Student: The target is a cyanobacterial DUF3303 domain-containing protein, possibly just one domain of it: MWLVTIYCSAESWRKEATAFNAIVAKYGVKPLATKKMKDDERRIMTFEVEDVSDAESFQDECLTLDGFTGQFESM

The starting design is an 81-residue minibinder: NAFLKKNAPIKRRFYLADDGSLIGEMLIQVKSLEENMELREEAVRQYLDLKSKGILKELRYIIVEKDGKMFVFITVRYVPK

Structure prediction before any mutation:
């Protein structure tokens, strides 16, 4: 079980949210939380992914979106 | 490990967390998505191996961009004796 966290700026969200939501749907990852920071409106989006290969592939596709970055950790 | 033979970590340290667990940390620059994938594969492989041996219990793999450069911050938590 793996926790994947994806970050993006407010500007990147406005440009890429549709593409990001398509990636989420493609991998069928379980959303856990979404947080928008008050000071810069950066988005922090957390997902639970059962298989490490899916976690890696999901993250890699998200990283192709301009202004998106991420991390993953074992649970 | 071919990646670490080619790319030395910038920083490596160990410390005790608040609960007394030993934490190992590594910071390393990656110059491309390909280098990130190689480092990630090795980190996951080593973690799963050491977890199966009862040595490690957590892995965090954090991608950080600073000043136009990409870094990876890796932490592991050791199983207490």
């Amino acid at each position: 079980m793996w926790l994947v966290t994806i970050y993006c700026s407010a500007e990147s969200w406005r440009k890429e949210a549709t593409a990001f939501n398509a990636i989420v749907a493609k991998y069928g990852v379980k959303p856990l939380a979404t947080k928008k920071m008050k000071d810069d409106e950066r988005r922090i989006m957390t997902f639970e992914v059962e298989d490490v290969s899916d976690a890696e592939s999901f993250q890699d596709e998200c990283l192709t979106l301009d202004g998106f970055t991420g991390q993953f950790e074992s649970m | 490990n071919a990646f670490l033979k080619k790319n030395a970590p910038i920083k490596r340290r160990f410390y005790l967390a608040d609960d007394g667990s030993l934490i190992g940390e590594m910071l390393i620059q990656v110059k491309s998505l390909e280098e990130n994938m190689e480092l990630r594969e090795e980190a996951v492989r080593q973690y799963l191996d050491l977890k199966s041996k009862g040595i490690l219990k957590e892995l965090r793999y954090i991608i950080v961009e600073k000043d136009g450069k990409m870094f990876v911050f890796i932490t592991v938590r050791y199983v207490p004796k």

How does it sit on the target?

Tutor: Every structure and binding outcome here is a computer prediction, not a measurement. The binder's third strand pairs with a target strand, with backbone hydrogen bonds from Leu59, Tyr61 and Ile63 to target Ser74, Phe72 and Gly70, respectively. On the binder's second helix, Arg40 forms salt bridges with target Glu56 and Asp60, Val44 rests against target Val52 and Phe72, and Tyr47 meets target Trp2 and Ser74.

Student: Binder Leu59 also leans on target Trp2. Is it true that p.Leu59Gly would leave binding unaffected?

Tutor: No, predicted binding drops, and the binder has no reliable placement. Glycine probably loses the side-chain packing and loosens the pairing strand. The starting design remains the baseline.

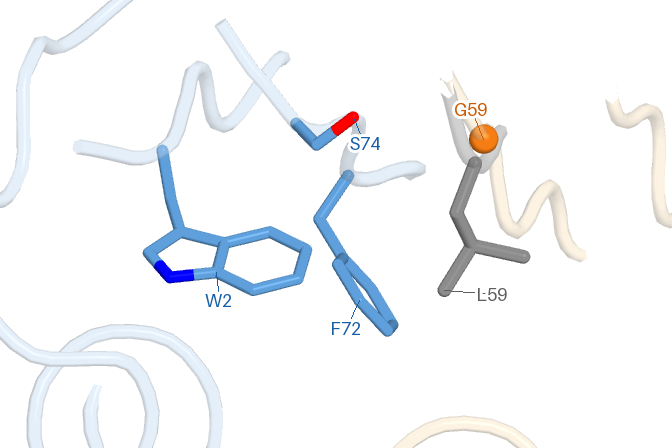
The p.Leu59Gly variant is overlaid on the earlier pose near target Trp2, Phe72 and Ser74, with the old side chain gray, the new residue orange and target residues blue. Only one of the repeated predictions is pictured each time, with dashes for its possible hydrogen bonds; only those that persist from model to model count as bonds in the text.

Student: Binder Asn36 has no steady target contact, and Glu58 only grazes target Ser74. What's p.Asn36Tyr + p.Glu58Lys likely to do to binding?

Tutor: It's predicted to enhance it, and this design becomes the baseline. Lys58 forms a salt bridge with target Glu73 and a hydrogen bond to the Ser74 backbone, while binder Arg60 also bridges to Glu73. Tyr36 brushes target Gln59 and Asp60. Reversing the charge beside Glu73 plausibly helps, but neither mutation can be credited alone.

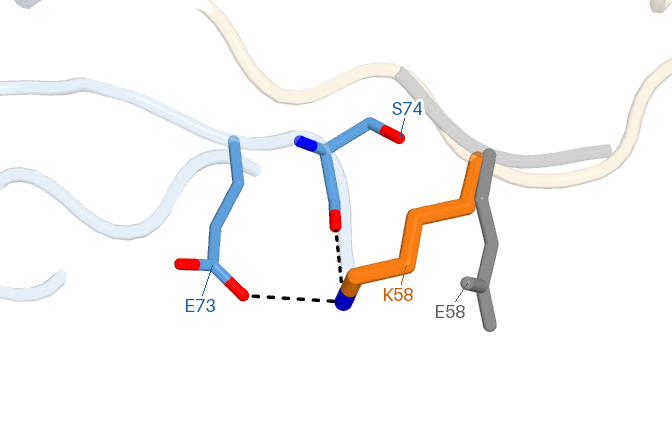
The p.Glu58Lys mutation is shown with target Glu73 and Ser74.

Student: Binder Lys57 just reaches target Ser74. Is the p.Lys57Arg variant worse at binding than the baseline?

Tutor: No, they're predicted to be comparable. Arginine keeps the charge and the same marginal contact. The baseline retains lysine.

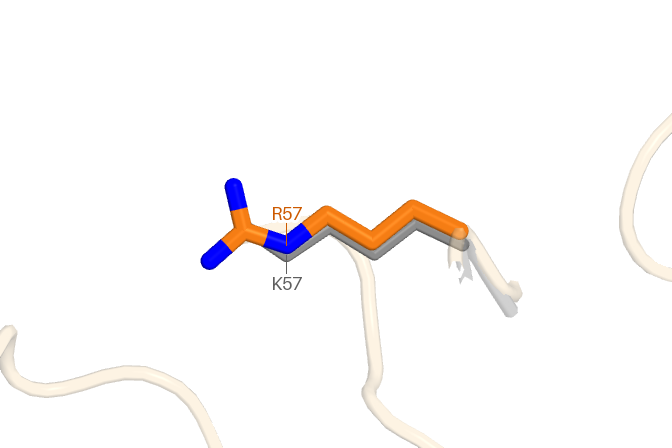
The p.Lys57Arg mutation is shown, with no target residue near enough to draw.

Student: Binder Arg40 lies against target Phe72 while bridging to Glu56 and Asp60. Would p.Arg40Lys leave binding unaffected?

Tutor: No, modelled binding drops, so arginine stays. No dependable pose emerges. In this design, the interface may rely on arginine's longer reach and broader hydrogen bonding to hold the acidic patch.

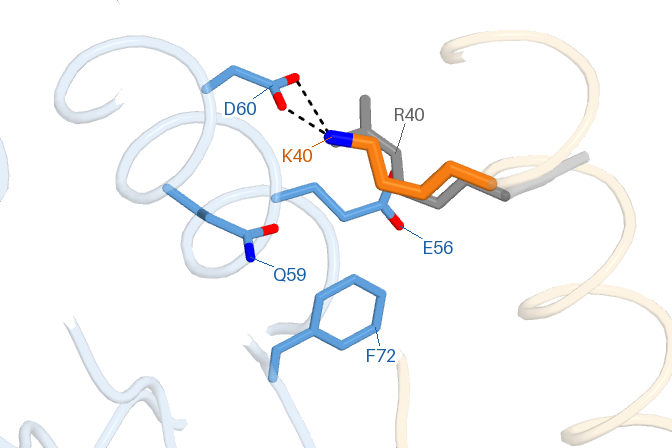
The p.Arg40Lys mutation is shown with target Glu56, Gln59, Asp60 and Phe72.

Student: Binder Ile62 rests on target Gln71. What's p.Ile62Arg likely to do?

Tutor: Diminish predicted binding, so it isn't kept. Arg62 still meets Gln71. Binder Lys58 loses its hydrogen bond to target Ser74, yet binder Tyr36 and Arg60 gain contacts, so the contacts don't clearly explain the decline.

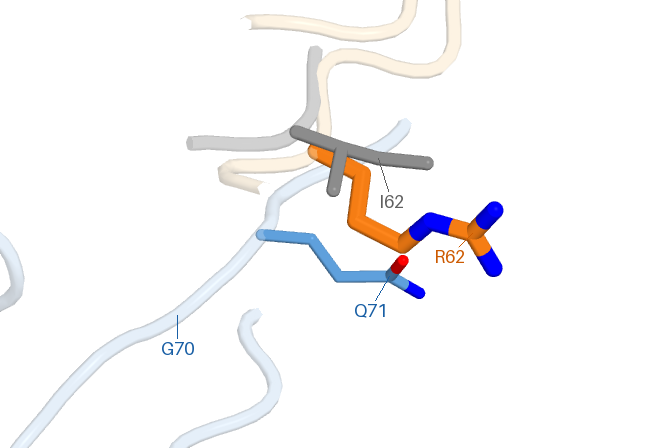
The p.Ile62Arg mutation is shown with target Gly70 and Gln71.

Student: Binder Val44 sits against target Val52 and Phe72. Is the p.Val44Leu design worse than the baseline?

Tutor: Yes, far worse in the prediction, with no convincing docked arrangement. Leucine is also hydrophobic, so its extra length or different branching probably fits poorly here. Valine stays.

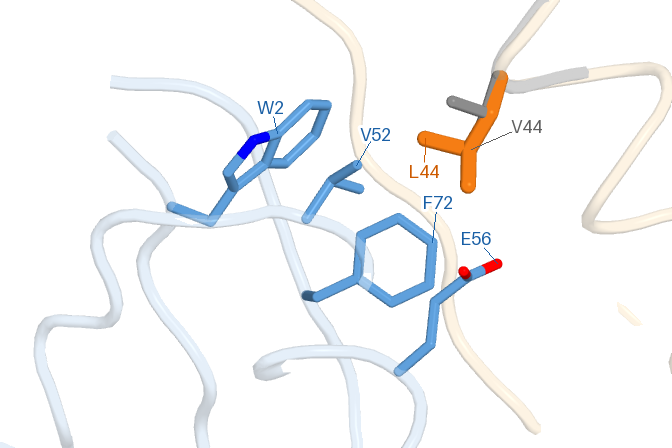
The p.Val44Leu mutation is shown with target Trp2, Val52, Glu56 and Phe72.

Student: Back at binder Arg40, with its salt bridges to target Glu56 and Asp60, is it true that p.Arg40His would leave binding unchanged?

Tutor: No, predicted binding falls steeply and the pose is uncertain, so Arg40 remains. Histidine is shorter and mostly uncharged, presumably a poor partner for those carboxylates.

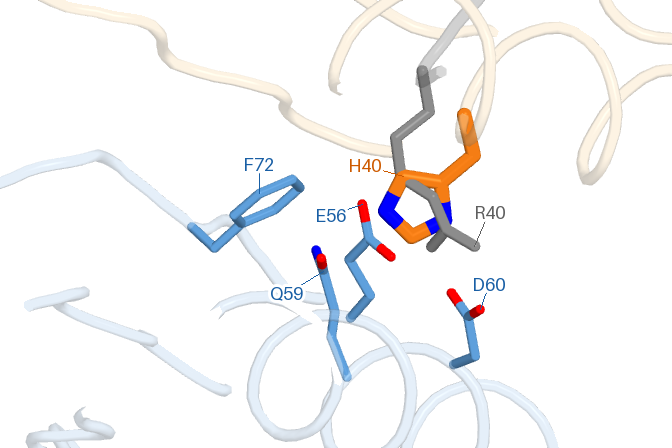
The p.Arg40His mutation is shown with target Glu56, Gln59, Asp60 and Phe72.

Student: Binder Leu48 lightly touches target Trp2. What's p.Leu48Trp likely to do to binding?

Tutor: It's expected to diminish it greatly. The binder can't be placed with confidence, perhaps because the bulky indole crowds Trp2. The baseline keeps leucine.

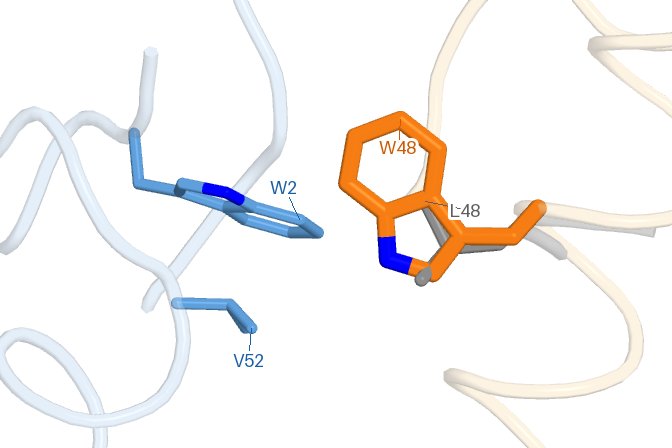
The p.Leu48Trp mutation is shown with target Trp2 and Val52.

Student: Binder Glu41 makes no consistent contact with the target. Is the p.Glu41Arg variant worse at binding than the baseline?

Tutor: No, it's predicted to be better and becomes the baseline. Arg41 forms salt bridges with target Glu56 and Asp60, probably replacing repulsion with attraction. Binder Leu33 now meets target Leu63 and Thr64, and binder Tyr36 hydrogen-bonds to target Gln59. Meanwhile, binder Val44 and Leu59 lose their packing against target Val52 and Trp2, respectively.

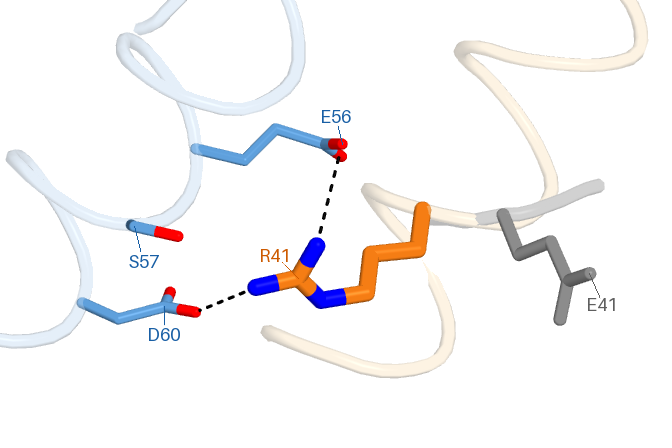
The p.Glu41Arg mutation is shown with target Glu56, Ser57 and Asp60.

Student: Given those contacts of binder Leu33 and Arg41, would p.Leu33Met + p.Arg41His leave binding unaffected?

Tutor: No, computed binding drops, and neither is kept. Met33 holds target Leu63 but not Thr64, while His41 only skims target Glu56. The lost salt bridges are a plausible cause, though the effects of the mutations can't be separated.

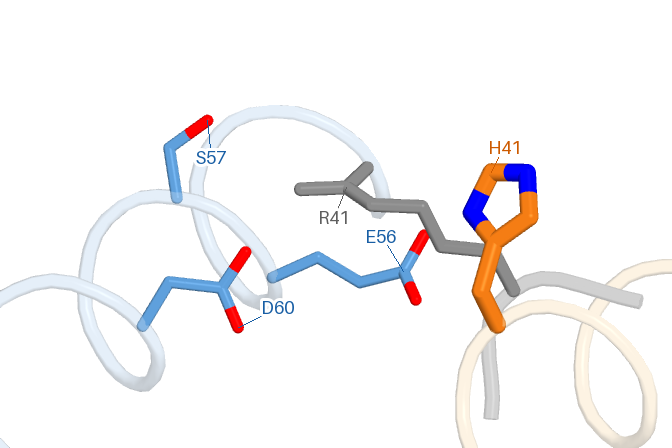
The p.Arg41His mutation is shown with target Glu56, Ser57 and Asp60.

Student: Binder Val44 now nestles against target Trp2 and Phe72. What's p.Val44Arg likely to do?

Tutor: Sharply diminish predicted binding, leaving no trustworthy pose, so valine stays. Together with the leucine result, this suggests a tight space, and burying a charge there would add a further cost.

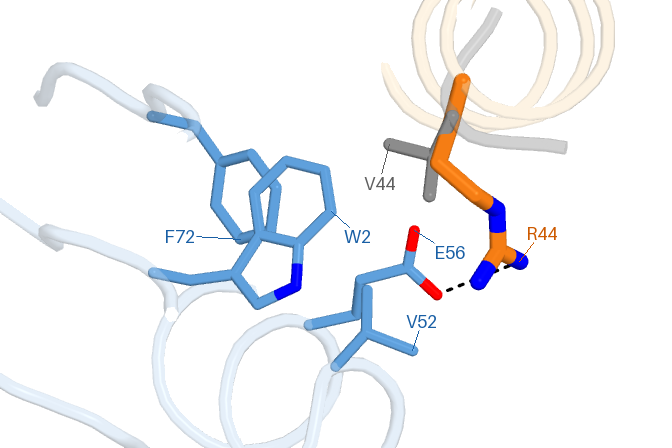
The p.Val44Arg mutation is shown with target Trp2, Val52, Glu56 and Phe72.

Student: Binder Tyr61 pairs through its backbone with target Phe72. Is the p.Tyr61Met design worse than the baseline?

Tutor: No, its predicted binding is far better, making it the new baseline. Met61 keeps that backbone hydrogen bond, and binder Leu33 loses contact with target Thr64. Those contacts don't explain the gain, though a slimmer, flexible side chain may fit more easily.

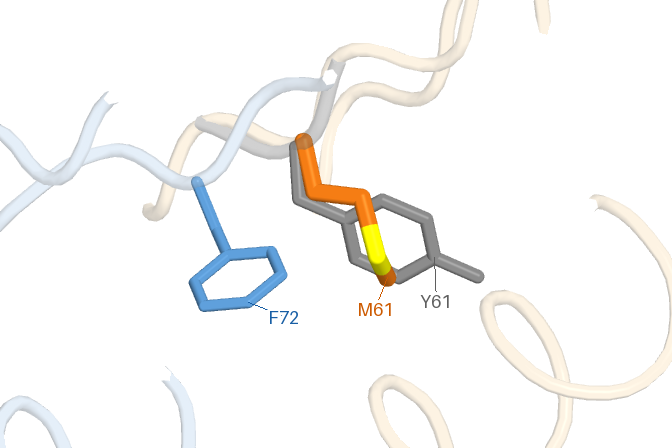
The p.Tyr61Met mutation is shown with target Phe72.

Student: Here binder Arg40 touches target Phe72, bridges to Glu56 and Asp60, and hydrogen-bonds to Gln59. Would p.Arg40Lys leave this baseline's binding unaffected?

Tutor: Yes, essentially unaffected in the prediction, and Arg40 is retained. Lys40 trades the Glu56 salt bridge for a hydrogen bond to that residue's backbone and keeps the other contacts. Binder Arg41 and Met61 have arrived since the earlier lysine design, and either or both may make the mutation tolerable.

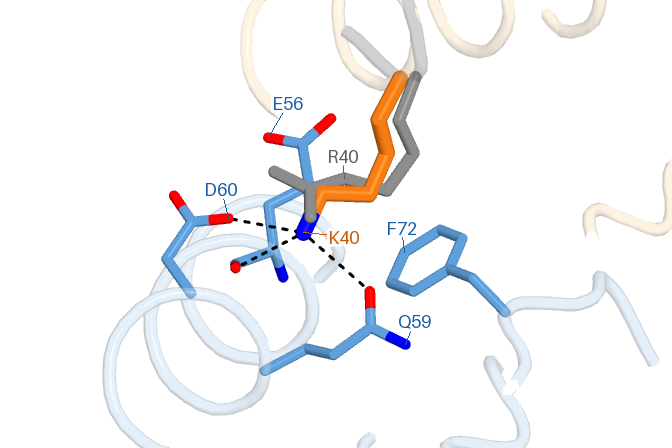
The p.Arg40Lys mutation is shown with target Glu56, Gln59, Asp60 and Phe72.

Student: Binder Arg60 hydrogen-bonds to target Gln71 and forms a salt bridge with Glu73. What's p.Arg60Met likely to do to binding?

Tutor: Likely nothing, according to the prediction, so the baseline stands. Met60 lies against Glu73 without either polar interaction, suggesting that they are dispensable here.

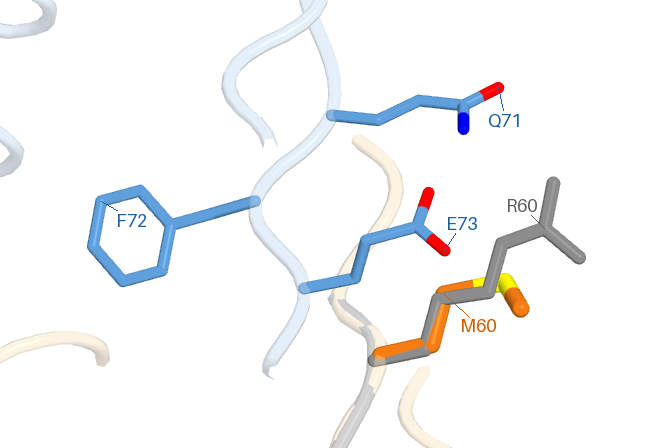
The p.Arg60Met mutation is shown with target Gln71, Phe72 and Glu73.

Student: Binder Ile62 still contacts target Gln71. Is the p.Ile62Arg variant worse than the present baseline?

Tutor: No, their modelled binding is comparable, and isoleucine stays. Arg62 keeps the Gln71 contact, while binder Arg60 switches from hydrogen bonding with Gln71 to resting against it. The earlier penalty seems to depend on the surrounding sequence.

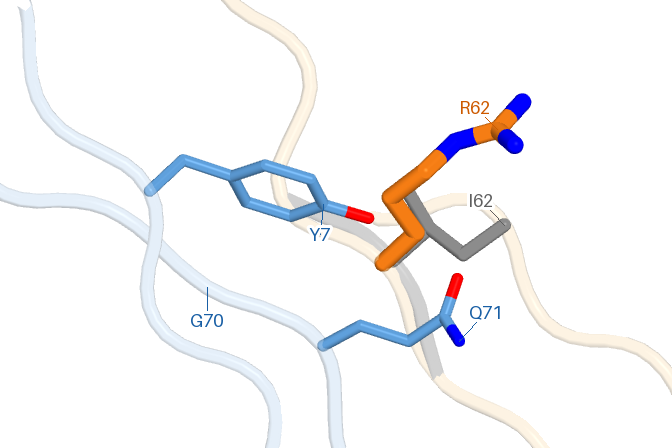
The p.Ile62Arg mutation is shown with target Tyr7, Gly70 and Gln71.

Student: Binder Lys58 bridges to target Glu73 and hydrogen-bonds to the Ser74 backbone. Is it true that p.Lys58Arg would leave binding unaffected?

Tutor: Yes, predicted binding is about the same, and lysine remains. Arg58 keeps the salt bridge without the hydrogen bond, so the charge may be what matters.

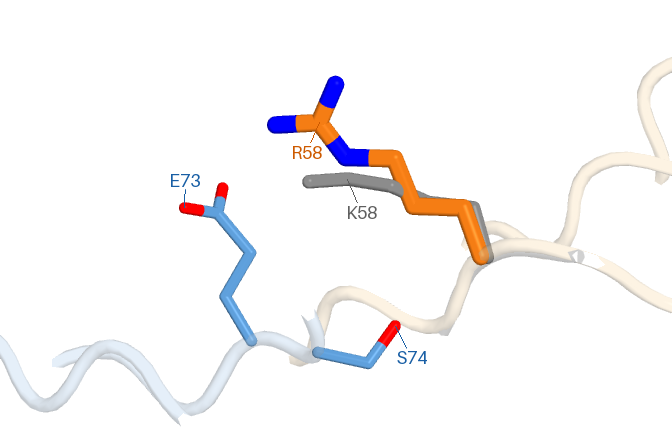
The p.Lys58Arg mutation is shown with target Glu73 and Ser74.

Student: Which design is best overall?

Tutor: The one carrying p.Asn36Tyr + p.Glu41Arg + p.Glu58Lys + p.Tyr61Met. Its interface is confidently modelled, and it's predicted to bind far better than the start: NAFLKKNAPIKRRFYLADDGSLIGEMLIQVKSLEEYMELRREAVRQYLDLKSKGILKKLRMIIVEKDGKMFVFITVRYVPK

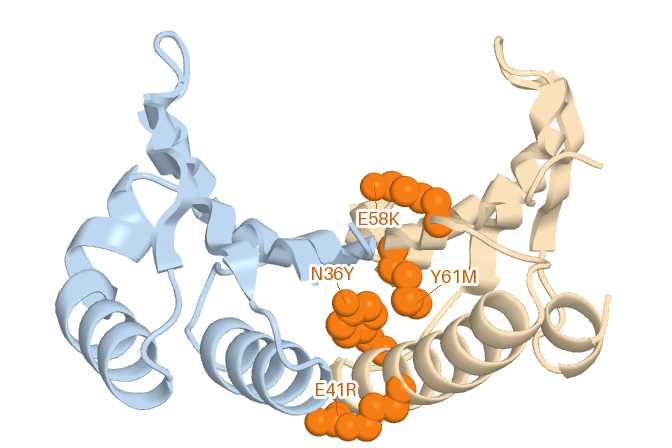
The whole final complex is shown with the target pale blue, the binder pale orange and side chains that differ from the start as orange spheres.

Student: So what does this target want from a binder?

Tutor: The predictions favor a strand, binder positions 59 to 63, paired with the target's Gly70 to Ser74 stretch. They prefer leucine to glycine at 59 and strongly prefer methionine to tyrosine at 61. Lysine or arginine at 58 suits target Glu73, and the best design tolerates methionine at 60 or arginine at 62.

On the binder's helix, they favor long, positive side chains at 40 and 41, facing target Glu56 and Asp60. Arginine is the safest choice, since lysine at 40 is tolerated only in the later design and histidine there fares badly. Binder Leu33 and Tyr36 cover target Leu63, while Val44, Tyr47 and Leu48 gather around target Trp2, with Val44 also meeting Phe72. That hydrophobic patch seems to have little spare room, so the predictions favor keeping valine at 44 and leucine at 48, and avoiding larger side chains at either.